A minibinder for a bacterial PD-(D/E)XK nuclease domain, edit by edit

The surface this binder covers lies near the C-terminal end of the target sequence, where a hydrophobic stretch of helix sits among charged side chains and loops with exposed backbone. The target is a bacterial PD-(D/E)XK nuclease domain-containing protein, and the binder is an 87-residue minibinder.

Target sequence: MGPERKAEIVTESNVLQLVPPPRQLPELISAMRSWDPGGIGAWVLATQAQLPLTAEECRLLAQKMETVELSALEFERVIALVGLSLGLDCRRRLTVGKTIYGKDREVDVLFRDARNGNRLAVEAKYQRVTGTADEKLPYAVLNLATLPLPGVIVYGGGGFHQGALHWLCANTRATDICRLADWLTVFFAL

Starting binder: MTWKELMREHEKFKAKHGKAALAFVIEGNLSHFEGKEPKDFTAKDRKLFRKAVKFAESENERSGGLSADAVRALREFLRDVEEEGRR

Here is the predicted structure of the unmutated complex.
């Protein structure tokens, strides 16, 4: 067993949280201010993604992310960071249930409240400019409904049409990244 | 207001508005306190429930009043919870 296996367990936000989250707000704010999505992702991995954030700090982070192009993976890492900062356990890219077509389904993020075992599956939707992702929202809603546990769609990037977001929020659990900390706090009674 | 009365009001909101995000997110929080009457809330319970009601108020303002009935019921229950905490 090499140190790489142990480091991956500690540095990846997709494992259950086994230690208290660190308190390094100034470093996260500095990274937000320099705003480099590759730099943010690398910094999160390097700090082991255990930074505690307030709801306002999560909002500021999400606002900054709407000004740059992010990969789906980078957006998922921010979602994971928010949940870890609230004290939730987090796993990423976990197979949970099946799609409406019966294929194995990988959820982007899974949160777990260690106090009671309650879980929440997250599907991440990120779009910087108006495009075709709006048209994919009904499929995401149908697939979310088939999960054997509660699910939520977390969206960001500022590129989703307002009517599409209104429809989404009327048809499933959904929130933007800026409100995610408050949303999770209420959902898990944190 | 009793817990049962609060849940009845929440179910009315769900029946009327169904899929609104507030109806779904509040379910998890209400489940956390299931069966507790205002006198049974601990100090920690009151703090947590107060956060949920504040969130619901914010969401109702953002929706232009879509959740007004649900928020009213939450406020009424919270008022009883706070009163019991002041005894």
């Amino acid at each position: 067993m090499g140190p790489e296996r142990k480091a991956e367990i500690v540095t990846e936000s997709n494992v259950l949280q086994l230690v208290p989250p660190p308190r390094q707000l100034p470093e996260l704010i500095s990274a937000m201010r320099s705003w480099d999505p590759g730099g943010i992702g690398a910094w999160v991995l390097a700090t082991q993604a255990q930074l505690p954030l307030t709801a306002e700090e999560c909002r500021l982070l999400a606002q900054k992310m709407e000004t740059v192009e992010l990969s789906a993976l980078e957006f998922e890492r921010v979602i994971a960071l928010v949940g870890l900062s609230l004290g939730l356990d987090c796993r990423r890219r976990l197979t949970v249930g099946k799609t409406i077509y019966g294929k194995d389904r990988e959820v982007d993020v899974l949160f777990r409240d260690a106090r009671n075992g309650n879980r929440l599956a997250v599907e991440a939707k990120y779009q910087r400019v108006t495009g075709t992702a709006d048209e994919k929202l009904p499929y995401a809603v149908l697939n979310l409904a088939t999960l054997p546990l509660p699910g939520v769609i977390v969206y960001g990037g500022g590129g989703f049409h307002q009517g599409a977001l209104h429809w989404l929020c009327a048809n499933t659990r959904a929130t933007d990244i800026c409100r995610l900390a408050d949303w999770l706090t209420v959902f898990f009674a944190l | 207001m009793t817990w049962k009365e609060l849940m009845r009001e929440h179910e009315k909101f769900k029946a009327k508005h169904g899929k609104a995000a507030l109806a779904f997110v509040i379910e998890g929080n209400l489940s956390h306190f299931e069966g507790k009457e205002p006198k049974d809330f601990t100090a920690k319970d009151r703090k947590l429930f107060r956060k949920a009601v504040k969130f619901a108020e914010s969401e109702n303002e953002r929706s232009g009043g879509l959740s007004a009935d649900a928020v009213r019921a939450l406020r009424e229950f919270l008022r009883d919870v706070e009163e019991e905490g002041r005894r």

At the start, the binder's second helix rests V25 against target W183, V186 and F187. Its third helix sets F55 on the same target helix and pairs E59 with target R179. Throughout, residues numbered above 100 are the target's, and the rest are the binder's.

Every structure here, and every verdict on whether binding rises, falls or holds, is computed rather than measured. Each design is made from, and compared with, the best one so far, called the working design.

The first design combines L48->K and K51->Y in the third helix, and is predicted to be a large improvement. L48 only grazes target A189 and L190, whereas lysine hydrogen bonds to the A189 backbone and lies against L190, despite the like charge of nearby R115. Y51 turns a glancing contact into packing against target D182, T185 and V186, with a hydrogen bond to D182. Either edit could account for the gain, and both are carried forward.

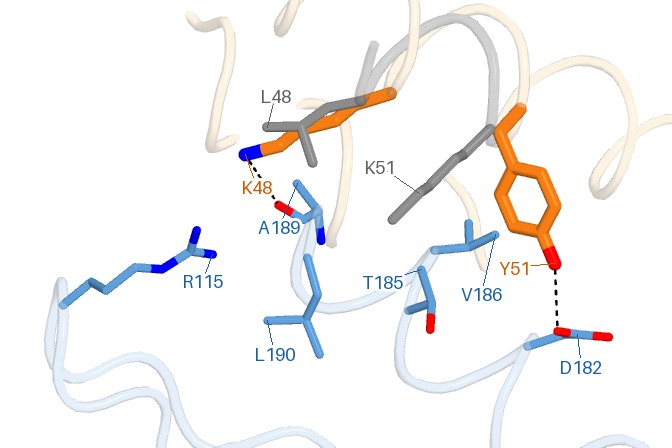
L48->K and K51->Y, with old side chains in gray, new ones in orange, and target R115, D182, T185, V186, A189 and L190 in blue. The close-ups each come from a single predicted structure, whose polar contacts are dashed; the text goes by what most predictions agree on, which may be fewer bonds.

From what the model says, G28->L in the second helix likely diminishes binding. Glycine hardly reaches target F187, while leucine presses against both W183 and F187. However, binder N29 loses a backbone hydrogen bond to F187, so the added bulk may shift the helix. G28 stays.

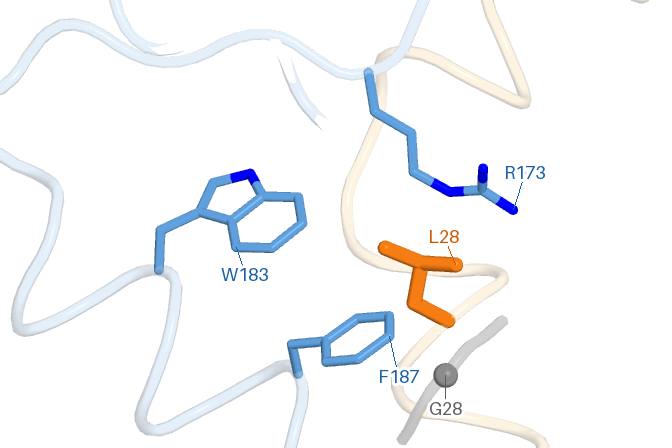
G28->L beside target R173, W183 and F187.

The H32->W variant's predicted binding underperforms the working design. In the second helix, histidine touches target F188 and A189 and hydrogen bonds to the F188 backbone. Tryptophan keeps only the A189 contact, and binder R62 loses a hydrogen bond to target Y155. The larger ring probably fits this edge less well, and H32 is retained.

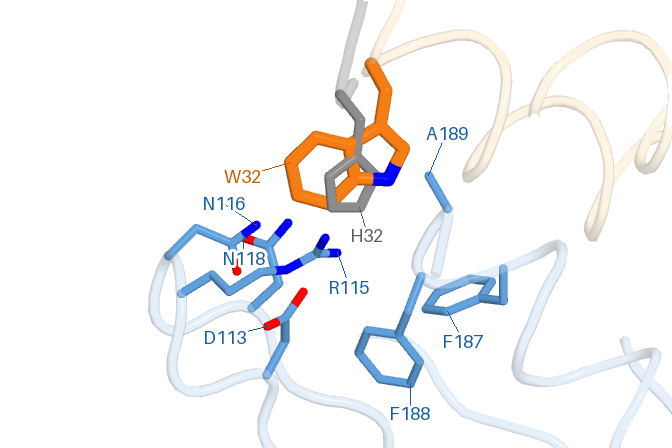
H32->W with nearby target residues, including R115, F187, F188 and A189.

Consider S67->Y, in a binder loop, which tends to improve computed binding. Serine has no lasting contact, and tyrosine only brushes target C169 and A170. The clearer changes are elsewhere: binder K19 and A21 gain backbone hydrogen bonds to target T172 and C169, respectively, although N29 and R62 give up hydrogen bonds of their own. The benefit may come indirectly, from how the binder sits. Y67 joins the working design.

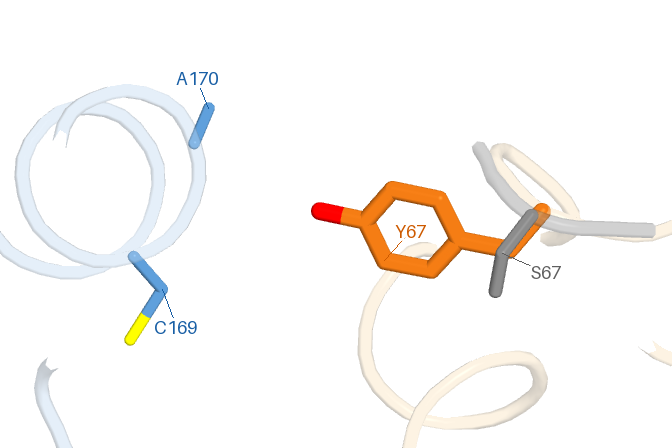
S67->Y near target C169 and A170, with the old binder laid onto the new pose.

Next come A21->S and F24->L in the second helix, and binding rises, per the model. Serine keeps alanine's backbone hydrogen bonds to target C169 and T172, and its hydroxyl adds bonds to W183 and the A174 backbone. L24 touches target T172 as well as R173, which phenylalanine already reaches. A small polar side chain seems well suited to position 21, though this pair cannot separate the two effects. Both edits are kept.

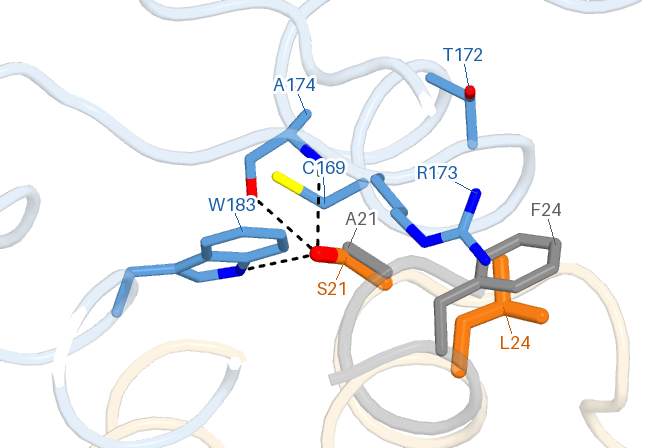
A21->S and F24->L with target C169, T172, R173, A174 and W183.

F55->P is predicted to be a large setback. Phenylalanine covers target D182, W183 and V186, and with proline the model cannot place the binder reliably. Proline removes the aromatic ring and lacks the backbone NH that a helix uses for hydrogen bonding, so it may also distort the third helix. The edit is dropped.

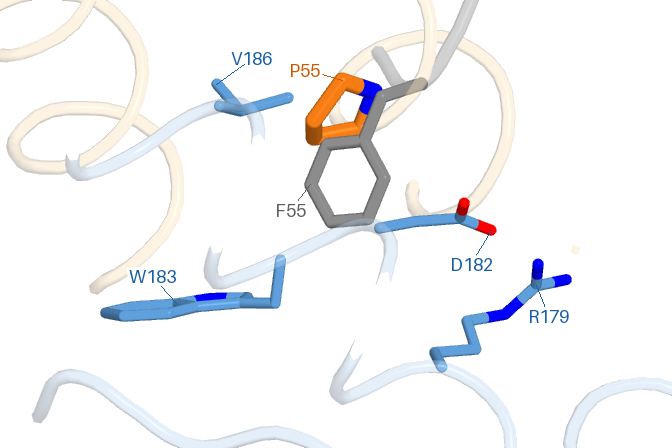
F55->P laid onto the earlier design's pose, with target R179, D182, W183 and V186.

According to the model, A20->F with K48->V likely weakens binding. In the loop before the second helix, F20 still touches target A170 but loses alanine's backbone hydrogen bond to it, and binder S21 loses its bond to T172. V48 gives up lysine's hydrogen bond to target A189 and its contact with L190. Both sites trade a hydrogen bond for a more hydrophobic side chain, which may explain the decline. Neither edit is kept.

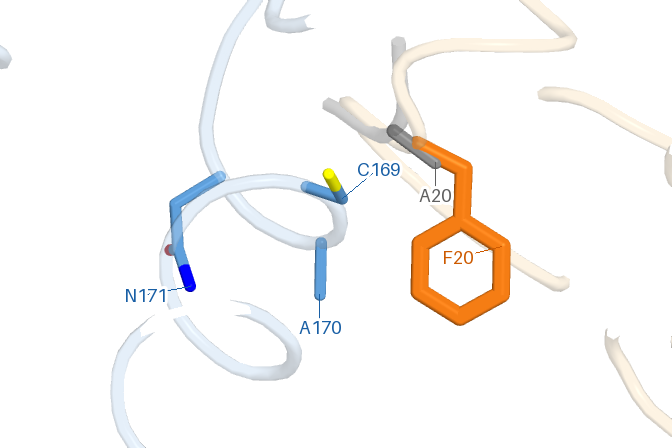
A20->F beside target C169, A170 and N171.

The variant with L24->S and A52->L roughly parallels the working design in predicted binding. S24 loses leucine's contact with target T172 but hydrogen bonds to R173. In the third helix, L52 leans on target V186 just as alanine does. Both positions may have some latitude, or the effects may cancel. The working design is unchanged.

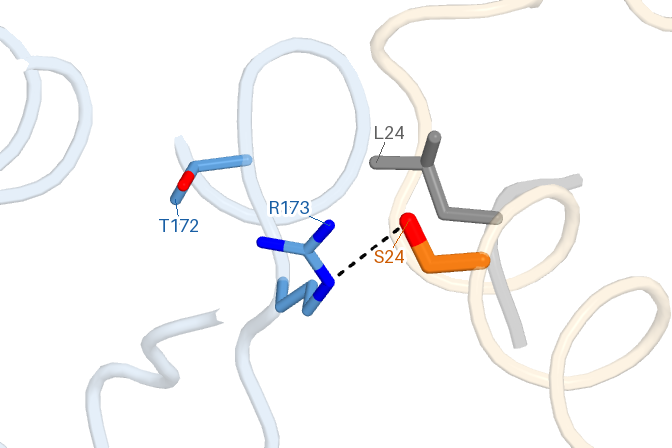
L24->S beside target T172 and R173.

Take S21->I with A52->Y, a pair that sharply worsens modelled binding. Isoleucine loses serine's hydrogen bonds and only skims target T172, A174 and W183, while binder K19 loses its backbone bond to T172. Y52 reaches no target residue beyond V186, which alanine already touches. The disruption around position 21 looks the likelier cause, but the tyrosine could contribute. Both are set aside.

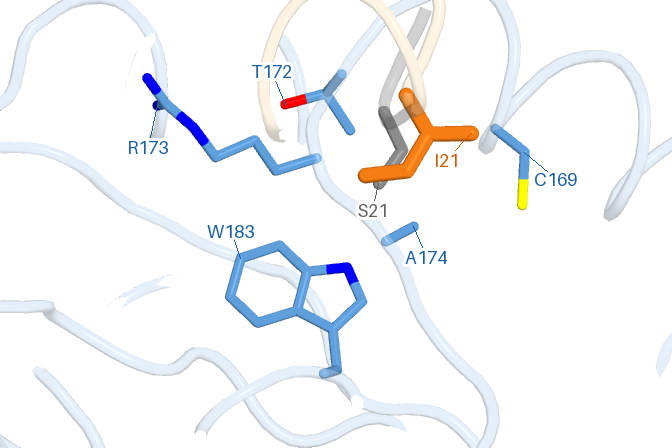
S21->I among target C169, T172, R173, A174 and W183.

With A20->F and K48->W, binding drops steeply, per the model. F20 again lacks the backbone hydrogen bond to target A170, and binder S21 again loses its bond to T172. W48 hydrogen bonds to the backbone of target T185 instead of A189 and leaves L190. New contacts appear, including a salt bridge from binder E27 to target R173, but apparently do not make up for the losses. A20 and K48 remain.

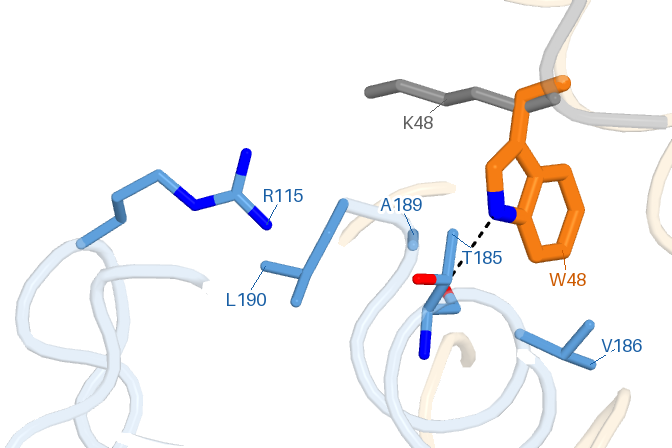
K48->W with target R115, T185, V186, A189 and L190.

V25->Y together with Y67->K is likely a major setback for computed binding. Valine fits against target W183, V186 and F187. Tyrosine loses F187, and binder K19 and S21 lose contacts nearby, as though the larger ring displaces the second helix. Position 67 has no stable target contact before or after, though an indirect effect is possible. Neither edit goes forward.

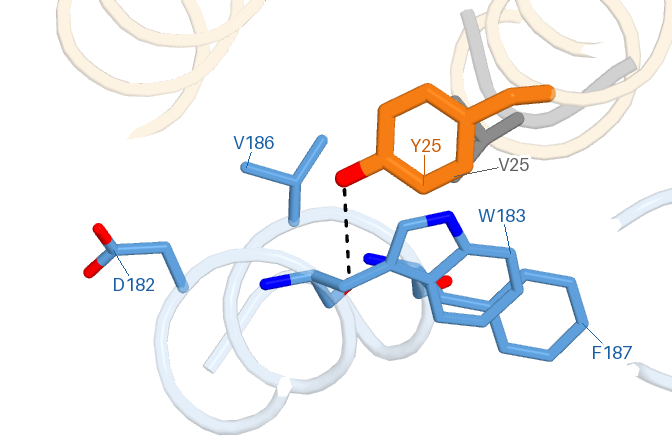
V25->Y beside target D182, W183, V186 and F187.

From what the model says, F55->A with R62->Q likely diminishes binding by a wide margin. In the working design, F55 lies across target D182, W183 and V186, and R62, farther along the third helix, lies against R179. The variant has no trustworthy bound arrangement from which to read contacts. Alanine suits helices, so lost packing is a more plausible cause than a broken helix, but the two edits cannot be separated. Both are discarded.

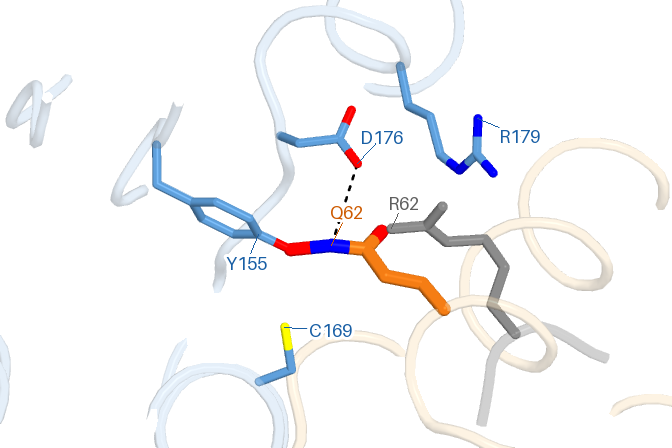
R62->Q with target Y155, C169, D176 and R179.

The variant carrying V25->Y and R62->Y falls far short of the working design in predicted binding. Y25 again misses target F187, while binder S21 loses its hydrogen bond to W183 and F55 comes off V186. Y62 keeps the contact with target R179 without arginine's like charge, yet that does not rescue the design. The recurring tyrosine at position 25 is the natural suspect, and neither edit is kept.

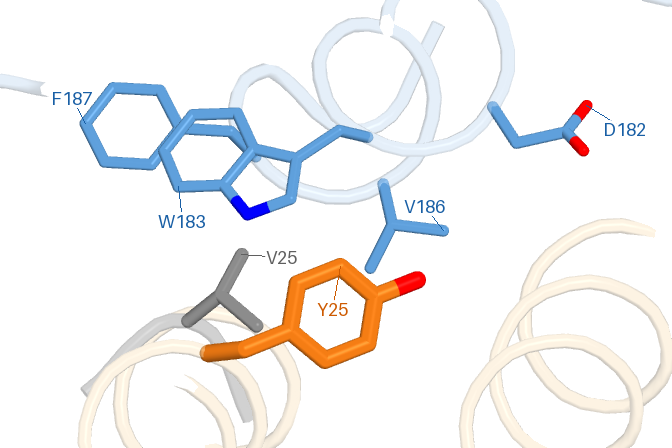
V25->Y in this design, with target D182, W183, V186 and F187.

Now consider S21->I with R62->Q, which is expected to worsen binding greatly. Isoleucine retains only packing against target W183, and neighbouring binder A20 lets go of A170. Q62 makes just a faint contact with target R179. As before, isoleucine at position 21 comes with a loss of local hydrogen bonds, though glutamine may add to the cost. The working design stands.

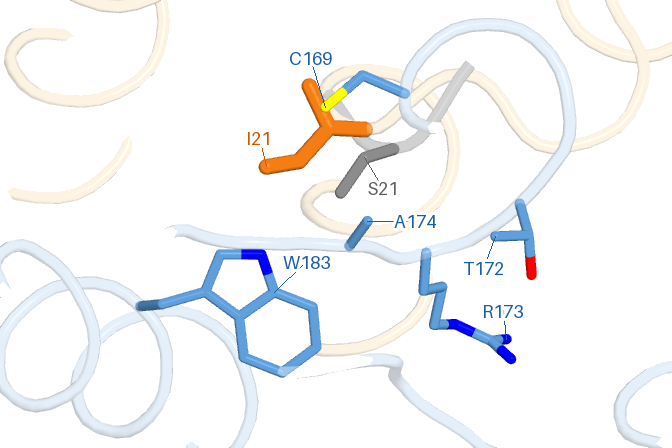
S21->I in this design, with target C169, T172, R173, A174 and W183.

S21->V is tried alone, and binding falls sharply, per the model. Valine still nestles against target C169, R173 and A174 and keeps the backbone bond to C169, but the hydrogen bonds to T172, A174 and W183 disappear. This isolates position 21 and suggests that a branched, nonpolar side chain cannot stand in for serine's small size and hydroxyl. S21 stays.

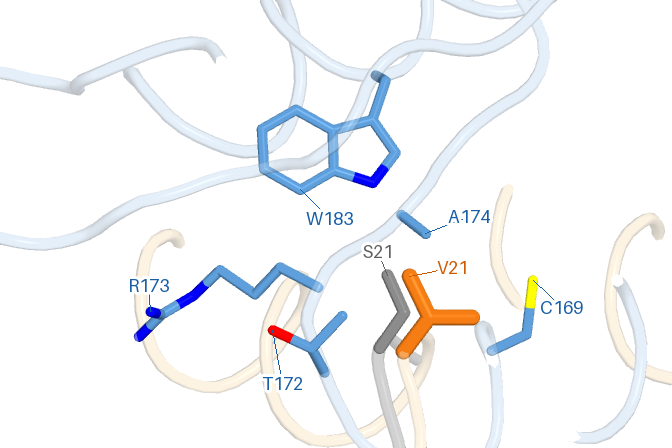
S21->V among target C169, T172, R173, A174 and W183.

S58->A, in the third helix, is likely a wash for predicted binding. Serine hydrogen bonds to target R179, while alanine makes no persistent contact. That bond seems to be worth little, perhaps because water can readily replace it. The working design keeps S58.

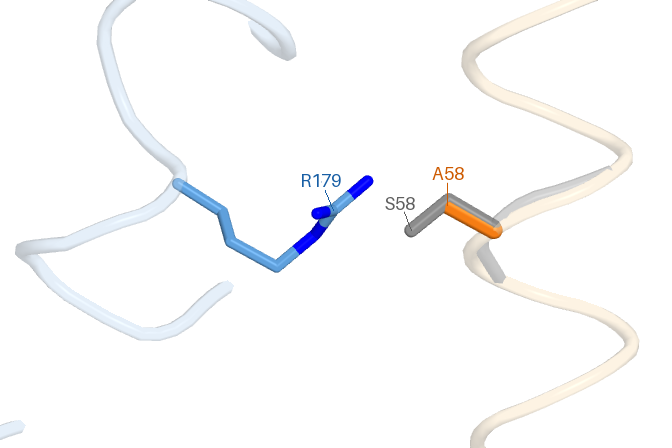
S58->A beside target R179.

The model suggests that N29->V with Y67->L has little effect on binding. In the second helix, valine loses asparagine's hydrogen bond to the backbone of target V186 and only grazes that residue. Neither side chain at position 67 holds a contact, and binder S21 loses its bond to target W183. The contacts do not explain why these losses cost so little. Neither edit is adopted.

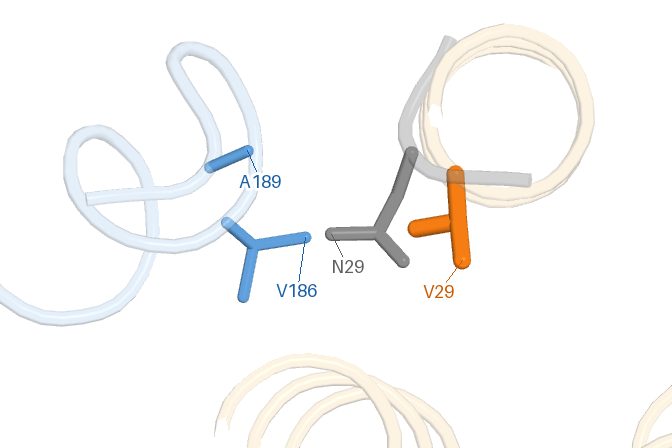
N29->V beside target V186 and A189.

The best design overall is the fifth, which carries L48->K, K51->Y, S67->Y, A21->S and F24->L. It is predicted to bind far better than the start, and its interface is modelled with confidence.

Final binder: MTWKELMREHEKFKAKHGKASLALVIEGNLSHFEGKEPKDFTAKDRKKFRYAVKFAESENERSGGLYADAVRALREFLRDVEEEGRR

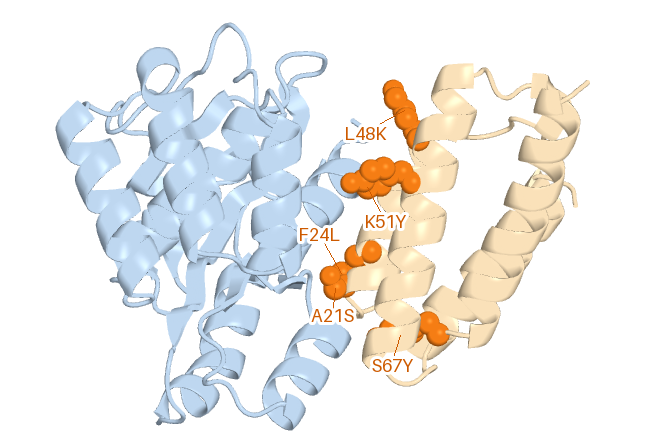
The whole final complex, with the target in pale blue, the binder in pale orange, and side chains that differ from the start as orange spheres.

The predictions favor a binder that covers the target's hydrophobic helix with side chains of matching size: a compact valine at position 25 against target W183, V186 and F187, and an aromatic ring at 55 over D182, W183 and V186. Alongside these, they favor the pair of tyrosine at 51 and lysine at 48, which combine packing with hydrogen bonds to target D182 and the A189 backbone. Against target C169 to A174, they favor small residues that let the backbones meet, with alanine at 20 and especially serine at 21. Tyrosine at 67 is preferred to serine, probably indirectly. Position 58 accepts alanine, and 24, 29, 52 and 67 appear to allow some variation, judging from paired edits.

The predictions argue against branched hydrophobic residues at binder position 21, proline at 55, leucine at 28 and tryptophan at 32. Designs with phenylalanine at 20, tyrosine at 25, alanine at 55 or a replacement for R62 also fare poorly, though always alongside a second edit. On this surface, added bulk tends to lower predicted binding when it costs the binder its close fit to the target's backbone.